# Fitting an antibody Fv to an acidic patch on a YCII-related domain

A lone tryptophan sat in a loop at this site, among many aspartates and glutamates and a few hydrophobic strand residues. The target was a YCII-related domain-containing protein from Actinomycetota, and the binder an antibody Fv. All structures and binding changes here were computed, and none was checked by measurement.

Target: MAEVVVEIHVPMVPVSGPHLWIDRIEEFLTELEEGGDVEVPDDGEEFGDVYVFLLGGAGEEELLAAASRAVSLPDVPAGAFAMVTDDEAPEWGLGRRVDLPLR

Starting Fv: VH: EVQLVQSGAEVKKPGASVKVSCKASGYTSTRDITHWVRQAPGQGLEWIGGIKPDRGRTYYRRKFQGRVTMTADTSTSTVYMELSSLRSEDTAVYYCARAPRMRYFPRYGFAYWGQGTLVTVSS VL: DVQVTQSPSSLSASVGDRVTITCRSSQSIDPKSFTKGLSWYLHKPGKAPQLLIYDISHRASGVPDRFSGSGSGTDFTLTISSLQPEDFATYYCLQSSRSTSTFGQGTKVEIK

In silico complex, binder last:
């Protein structure tokens, strides 16, 4: 049975320095993983015009809540969205789109 | 097929640093993780750390935190491991190894290994 | 840090013997985990280590059928069903996670 994966897609906006929000989101997700709430299947990576973070190891509702919290951290660019997919998907960006943060 | 070729043997004095290179050839993914493993005389294999080349993210065994630095040059498919403040206990053969990193399944083993680099630390 | 303990530290066996090496991890491996795995390696003096088994039980390409891996939870086993002269070596298990890997201390297999 396929395991649920949530991809967090965050637009890469031009900045004159490092994208500090990437490290903040990665740290936040790692803390959630250490607490046992979720699992981080892999580190994030650039994907076209976005940076993608991964979540798994919980139900879809819990993963989307965690994704919403992640994109609400300071200085995260607007326009983030989740893709609800699974571990059998052949590439990123497939599945059901959900705008972030959740309302 | 991936081939990993490491730089040559080094002799160092205590307190110095050593930088070992590992160049990959053949098909490889920028997502593949390069690991560093050493074996001191009479001892077992010891994992030092690993590097993901996409952002240069590193993971170091706690014992080496503060003394090891790993870097990647993706344009030449080369990874470097630098170990500082060398002691005689750091005398070992140092290996680089690659683990294939498929989507969502980084639990594949270290399938490809370099030939090893002997680092001797003596006064 | 994850602790990984192999047993025995060394053994002697004759060609044709069945050999069993165990590996115990302080951290359980959930079969649904995206990030945790266990692998086995063969290492001979003067040569690079060779991957034998990955993901607990999958034989690496080119590895003979006499090598098999099994286990769950914290306890894992490498079995050599019929020891051959070329199997003289030291064997290691490796517990991997997303950010760290830990080798067992090794098991030296001497043929005689």
């Amino acid at each position: 049975m396929a395991e649920v994966v949530v991809e967090i897609h965050v637009p890469m906006v031009p900045v004159s320095g490092p994208h500090l929000w990437i490290d903040r989101i990665e740290e936040f997700l790692t803390e959630l993983e250490e607490g046992g709430d979720v699992e981080v299947p892999d580190d994030g990576e650039e994907f076209g015009d976005v940076y993608v973070f991964l979540l798994g190891g919980a139900g879809e509702e819990e993963l989307l809540a965690a994704a919403s919290r992640a994109v609400s951290l300071p200085d995260v660019p607007a326009g983030a969205f989740a893709m609800v997919t699974d571990d059998e998907a052949p590439e990123w960006g497939l599945g059901r789109r959900v705008d972030l943060p959740l309302r | 097929e991936v081939q990993l070729v490491q730089s040559g043997a080094e002799v160092k004095k205590p307190g110095a640093s050593v930088k070992v290179s590992c160049k990959a050839s053949g098909y490889t993914s920028t997502r593949d993780i390069t690991h560093w493993v050493r074996q001191a005389p009479g001892q077992g294999l010891e994992w030092i750390g690993g590097i993901k080349p996409d952002r240069g993210r590193t993971y170091y065994r706690r014992k080496f935190q503060g003394r090891v630095t790993m870097t990647a040059d993706t344009s030449t498919s080369t990874v470097y491991m630098e170990l500082s403040s060398l002691r005689s206990e750091d005398t070992a053969v140092y290996y680089c190894a690659r683990a294939p990193r498929m989507r969502y399944f980084p639990r594949y083993g270290f399938a490809y290994w370099g030939q090893g680099t002997l680092v001797t630390v003596s006064s | 840090d994850v602790q990984v303990t192999q047993s025995p530290s060394s053994l002697s066996a004759s060609v044709g013997d069945r050999v069993t090496i165990t590996c115990r991890s302080s951290q359980s491996i959930d079969p649904k985990s995206f990030t945790k795995g266990l692998s086995w390696y063969l290492h001979k003096p003067g040569k690079a280590p060779q991957l034998l088994i990955y993901d607990i039980s999958h034989r690496a390409s080119g590895v003979p059928d006499r090598f098999s891996g099994s286990g769950s939870g914290t306890d894992f086993t490498l079995t050599i069903s019929s020891l051959q002269p070329e199997d003289f070596a030291t064997y290691y298990c490796l517990q991997s996670s997303r950010s760290t890997s830990t080798f067992g201390q090794g098991t030296k297999v001497e043929i005689k």

H: and L: mark the binder's heavy and light chains, and residues without a prefix are the target's. Numbering is sequential along each chain. Each variant was compared with its parent, the best design up to that point.

## 1. H:R55Y, L:K32E and L:F34R

With H:R55Y, L:K32E and L:F34R, binding was predicted to be looser than in the starting design. In the parent, H:R55 formed salt bridges with D23 and E26, L:K32 paired with E3, and L:F34 nestled against V5, P41, G56 and their neighbours. The variant could not be placed reliably, leaving its contacts unknown. A glutamate facing E3 or a charge replacing the phenyl ring could each have hurt. The starting design remained the parent.

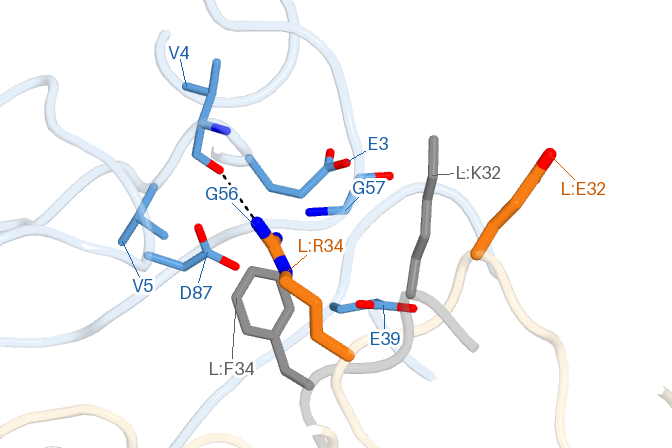
L:F34R and L:K32E near E3, V5, E39 and D87, with old side chains gray, new ones orange and target residues blue. Dashes in these pictures mark polar contacts in a single prediction; the discussion ignores those that don't recur across predictions.

## 2. H:R31K, H:D54T and H:R57H

The H:R31K, H:D54T and H:R57H variant was predicted to bind about as well as the parent and was not kept. H:K31 retained the salt bridge to E45 but not to D42, and H:H57 reduced a salt bridge with D43 to a hydrogen bond. Meanwhile H:T54 rested against E45, removing a close pairing of negative charges. Losses and gains may have cancelled.

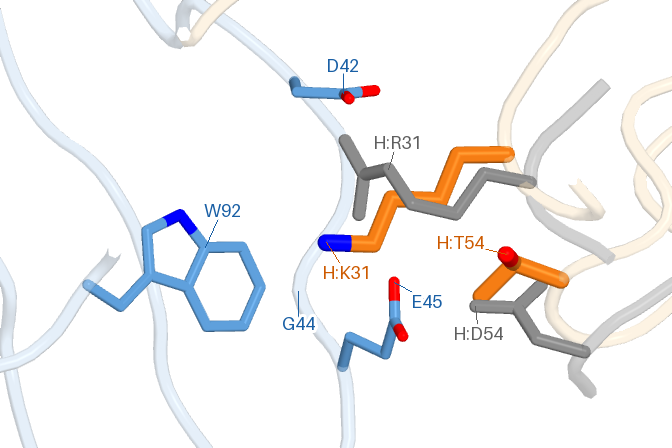
H:R31K and H:D54T beside D42, G44, E45 and W92.

## 3. H:R101M

Introducing H:R101M gave no real shift in predicted binding. This CDR-H3 arginine had paired with D42, whereas methionine found no lasting partner, and elsewhere H:R31 settled against W92. The salt bridge seemed dispensable, perhaps because other basic residues also served D42. The parent stood.

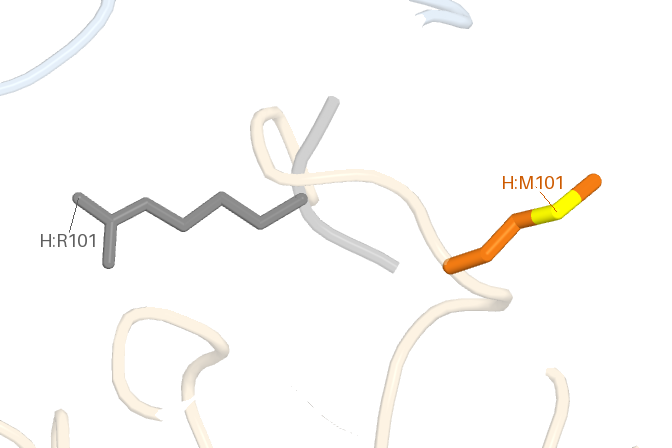
H:R101M, with the old binder laid onto the new pose and no target residue close enough to draw.

## 4. L:R98H

The L:R98H variant lost predicted affinity and was dropped. From CDR-L3, the arginine had bridged E33 and D43 while lying against V40 and D42. No dependable model of the new complex emerged, but histidine, shorter and mostly neutral, probably could not replace those charge pairs.

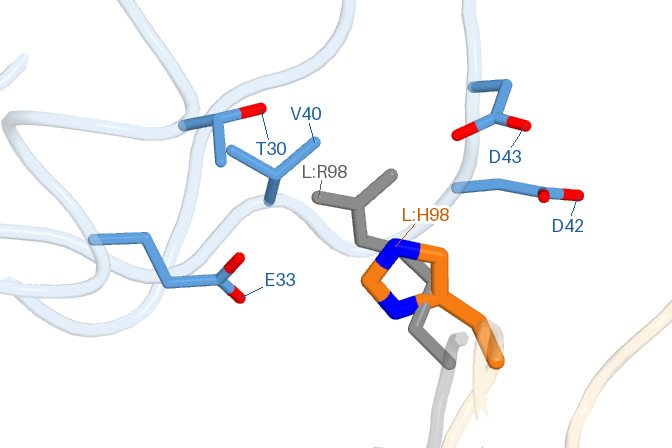
L:R98H laid onto the parent's pose, near E33, V40, D42 and D43.

## 5. L:S99Y

Once L:S99Y was introduced, the modelled interaction strengthened. Neither serine nor tyrosine at this CDR-L3 position made a persistent contact with the target, and the H:R101 salt bridge to D42 disappeared, so the contacts did not explain the gain. This variant became the parent.

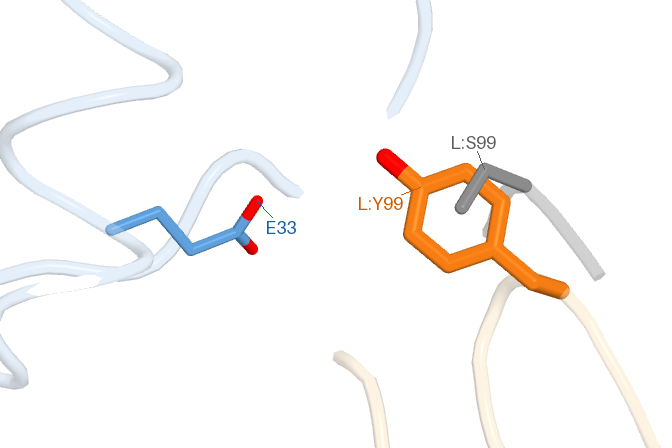
L:S99Y with the target's E33.

## 6. L:F34R

L:F34R alone yielded a binder expected to grip less firmly than the parent. The CDR-L1 phenylalanine had lain among E3, V5, P41, G56, G57 and D87. Arginine kept the backbone hydrogen bond to E39 but leaned only on that residue, and L:T35 lost its own bond to E39. Despite the surrounding acids, this spot apparently preferred a nonpolar side chain. The substitution was discarded.

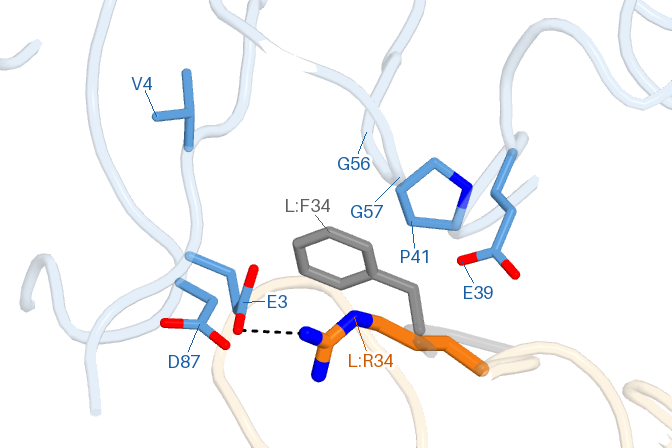
L:F34R among E3, E39, P41, G56, G57 and D87.

## 7. H:R55K, H:Y104F and L:T35V

H:R55K, H:Y104F and L:T35V together came out looser than the parent in the prediction and were left behind. H:R55 had hydrogen-bonded to Y51 and the G44 backbone, while lysine merely grazed E45 and E46. L:V35 still touched E39 but lacked the hydroxyl to bond with it. H:F104 kept V5 and D87 and added P41 and L54. The lost hydrogen bonds may have outweighed that extra packing, though no substitution was tested alone.

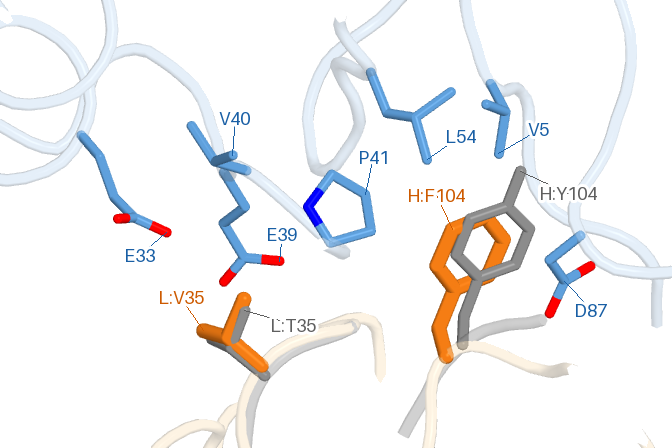
H:Y104F and L:T35V near V5, E39, P41, L54 and D87.

## 8. H:R103M, L:F34L and L:R98K

The H:R103M, L:F34L and L:R98K variant was computed to bind better, and all three were carried forward. H:M103 lay against W92 as the arginine had. L:L34 preserved much of the phenylalanine's packing, on E3, P41, G56 and D87, along with the backbone bond to E39. L:K98 still bonded to the V40 backbone, but paired with E33 instead of D43 and touched P41.

Elsewhere H:Y108 gained a hydrogen bond to D87, while H:R31 lost its salt bridge to D42 and H:K52 its bridge to D43. Each substitution plausibly preserved the useful chemistry of its position, but the credit belonged to the set.

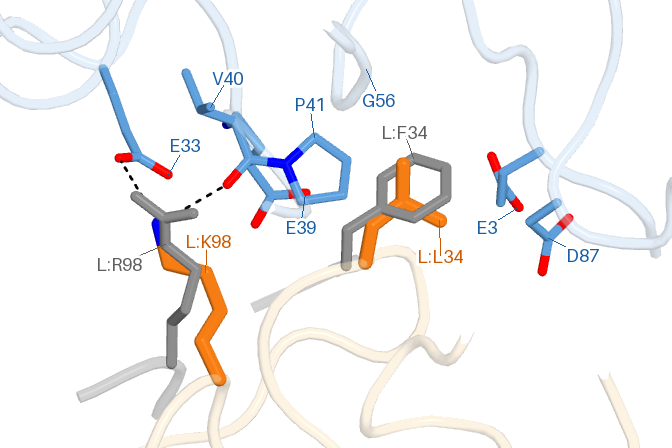
L:F34L and L:R98K near E3, E33, E39, V40 and P41.

## 9. H:R57I, H:A99G and H:R101Y

Introducing H:R57I, H:A99G and H:R101Y brought a large improvement in predicted binding. In CDR-H2, H:I57 gave up the salt bridge to D43. In CDR-H3, H:Y101 rested on E88, where the parent's arginine had no stable partner, and neither H:A99 nor H:G99 held the target. H:M102 now reached P90 and E91, and H:R31 paired with E91.

Glycine's flexibility or tyrosine's broad face may have helped CDR-H3 settle along this target loop, though their contributions could not be separated. The variant became the parent.

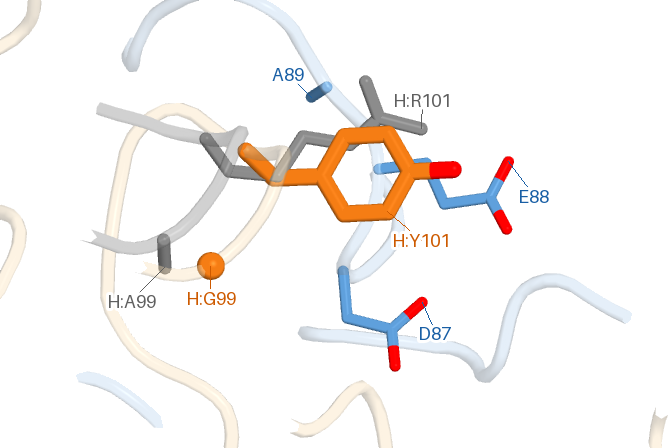
H:R101Y and H:A99G with D87, E88 and A89.

## 10. H:F105S, L:S33M and L:Y54W

The H:F105S, L:S33M and L:Y54W variant roughly kept its predicted affinity and was not adopted. H:S105 exchanged the ring's packing on V5, P41 and D87 for a hydrogen bond to D87. L:M33 made the opposite trade at E39, and the framework residue L:W54 newly reached M1. H:M103 shifted from L54 and W92 to D87, L:L34 picked up V5, and H:R31 let go of E91. These exchanges seemed to balance.

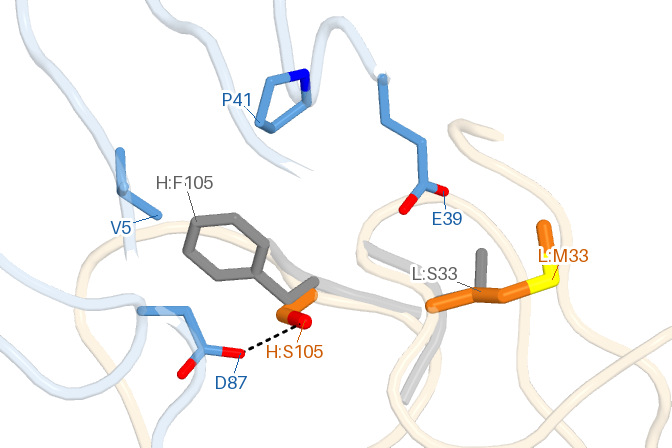
H:F105S and L:S33M near V5, E39, P41 and D87.

## 11. H:R107S

Once H:R107S was introduced, the computed interaction weakened sharply. This CDR-H3 arginine had bonded to the M1 backbone, lain along E3 and formed a salt bridge with D87. Serine did none of this, and H:Y101, H:M102 and H:R31 lost E88, P90 and E91 respectively. The long, charged side chain probably braced the wider interface as well as making its own contacts. The parent was retained.

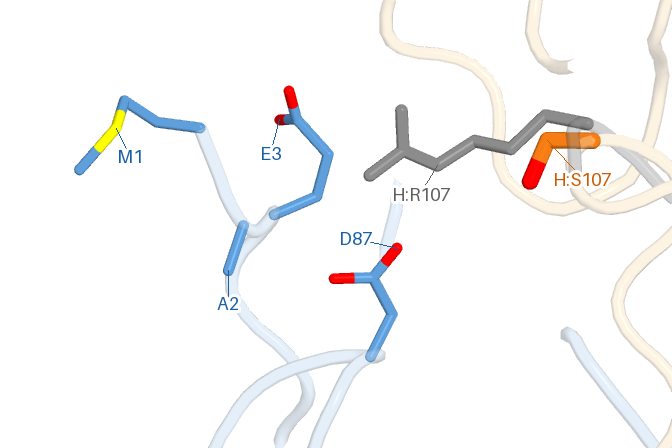
H:R107S beside M1, A2, E3 and D87.

## 12. H:Y27F

H:Y27F yielded a binder predicted to hold about as firmly as the parent. Removing this CDR-H1 hydroxyl removed a hydrogen bond to the P90 backbone and left the ring without a regular partner. That bond apparently contributed little, and the parent kept its tyrosine.

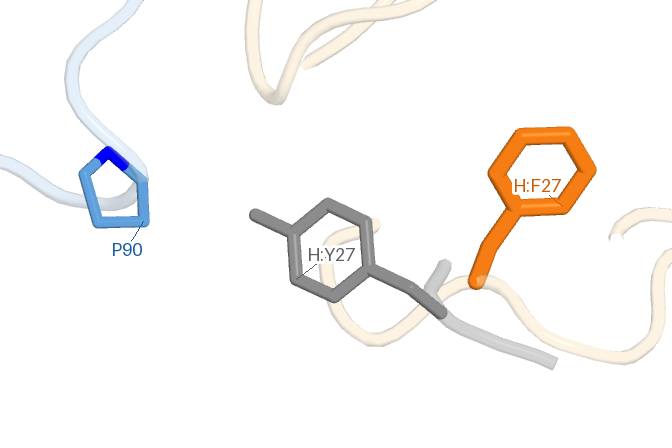
H:Y27F next to P90.

## 13. H:F105K

With H:F105K, predicted binding was far looser, and the variant was rejected. Lysine retained none of the ring's contacts with V5, P41 and D87. H:M103 also lost L54, H:R107 lost E3, and H:R31 lost E91. Serine had been tolerated here, albeit alongside other substitutions, so the trouble may have been a long, charged side chain at a largely nonpolar patch more than the missing ring.

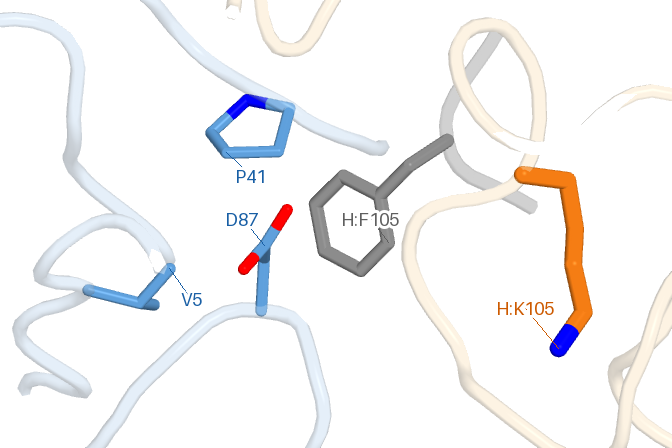
H:F105K with V5, P41 and D87.

## 14. H:D54M, H:R107Y and L:K32L

The H:D54M, H:R107Y and L:K32L variant was predicted to bind much worse and was set aside. H:M54 removed the like charge near E45, and L:L32 stayed against E3. H:Y107, however, only brushed D87 in place of the arginine's network, while H:Y101, H:M103 and H:R31 shed contacts. Given H:R107S, losing the arginine was the likeliest cause.

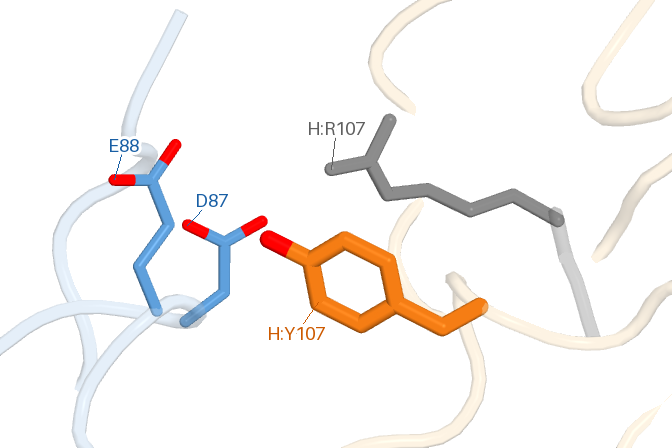
H:R107Y near D87 and E88, with the old binder laid onto the new pose.

## 15. H:K52H, H:Y101W and L:S33R

Introducing H:K52H, H:Y101W and L:S33R produced a steep decline in predicted binding. In the parent, H:K52 paired with D42, H:Y101 rested on E88 and L:S33 hydrogen-bonded to E39. The variant's placement was too uncertain to tell whether lost charge or added bulk was responsible, and it was not kept.

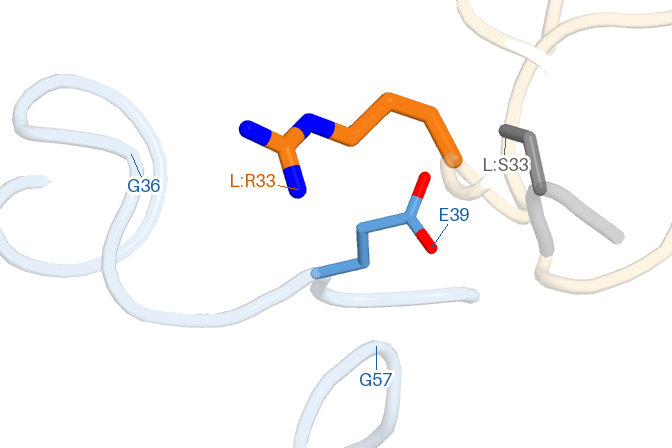
L:S33R laid onto the parent's pose, near G36, E39 and G57.

## The final design and the target's preferences

Variant 9 was the best overall, predicted to bind far better than the start. It carried H:R57I, H:A99G, H:R101Y, H:R103M, L:F34L, L:R98K and L:S99Y.

Final Fv: VH: EVQLVQSGAEVKKPGASVKVSCKASGYTSTRDITHWVRQAPGQGLEWIGGIKPDRGITYYRRKFQGRVTMTADTSTSTVYMELSSLRSEDTAVYYCARGPYMMYFPRYGFAYWGQGTLVTVSS VL: DVQVTQSPSSLSASVGDRVTITCRSSQSIDPKSLTKGLSWYLHKPGKAPQLLIYDISHRASGVPDRFSGSGSGTDFTLTISSLQPEDFATYYCLQSSKYTSTFGQGTKVEIK

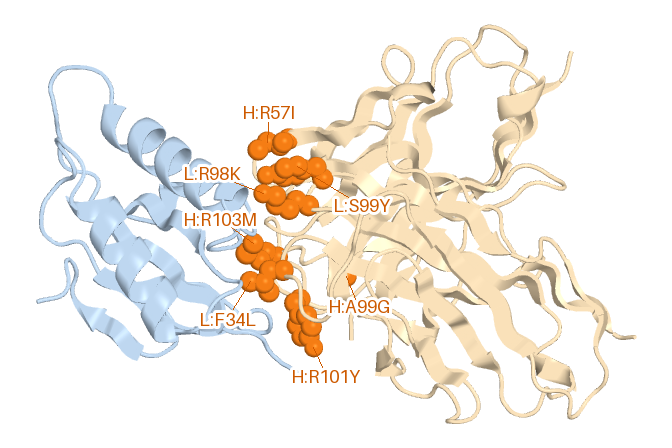
The final complex, with the target pale blue, the binder pale orange and side chains that differ from the start as orange spheres.

The predictions favored positive charge at particular places on this acidic surface: H:R107 spanning M1, E3 and D87, and lysine or arginine at L:98 near E33 and V40. Around V5 and P41 they favored uncharged side chains, with leucine or phenylalanine at L:34 and phenylalanine at H:105, where serine passed only in combination. The best design also covered the loop from D87 to W92 with H:Y101, H:M102, H:M103 and H:Y108, and L:Y99 helped for no visible reason.

The things to avoid were basic residues at L:34 or H:105, histidine at L:98, and replacing H:R107. By contrast, the H:R101 salt bridge and the H:Y27 hydrogen bond could go at little predicted cost. A nearby carboxylate alone was not reason enough to add a positive charge.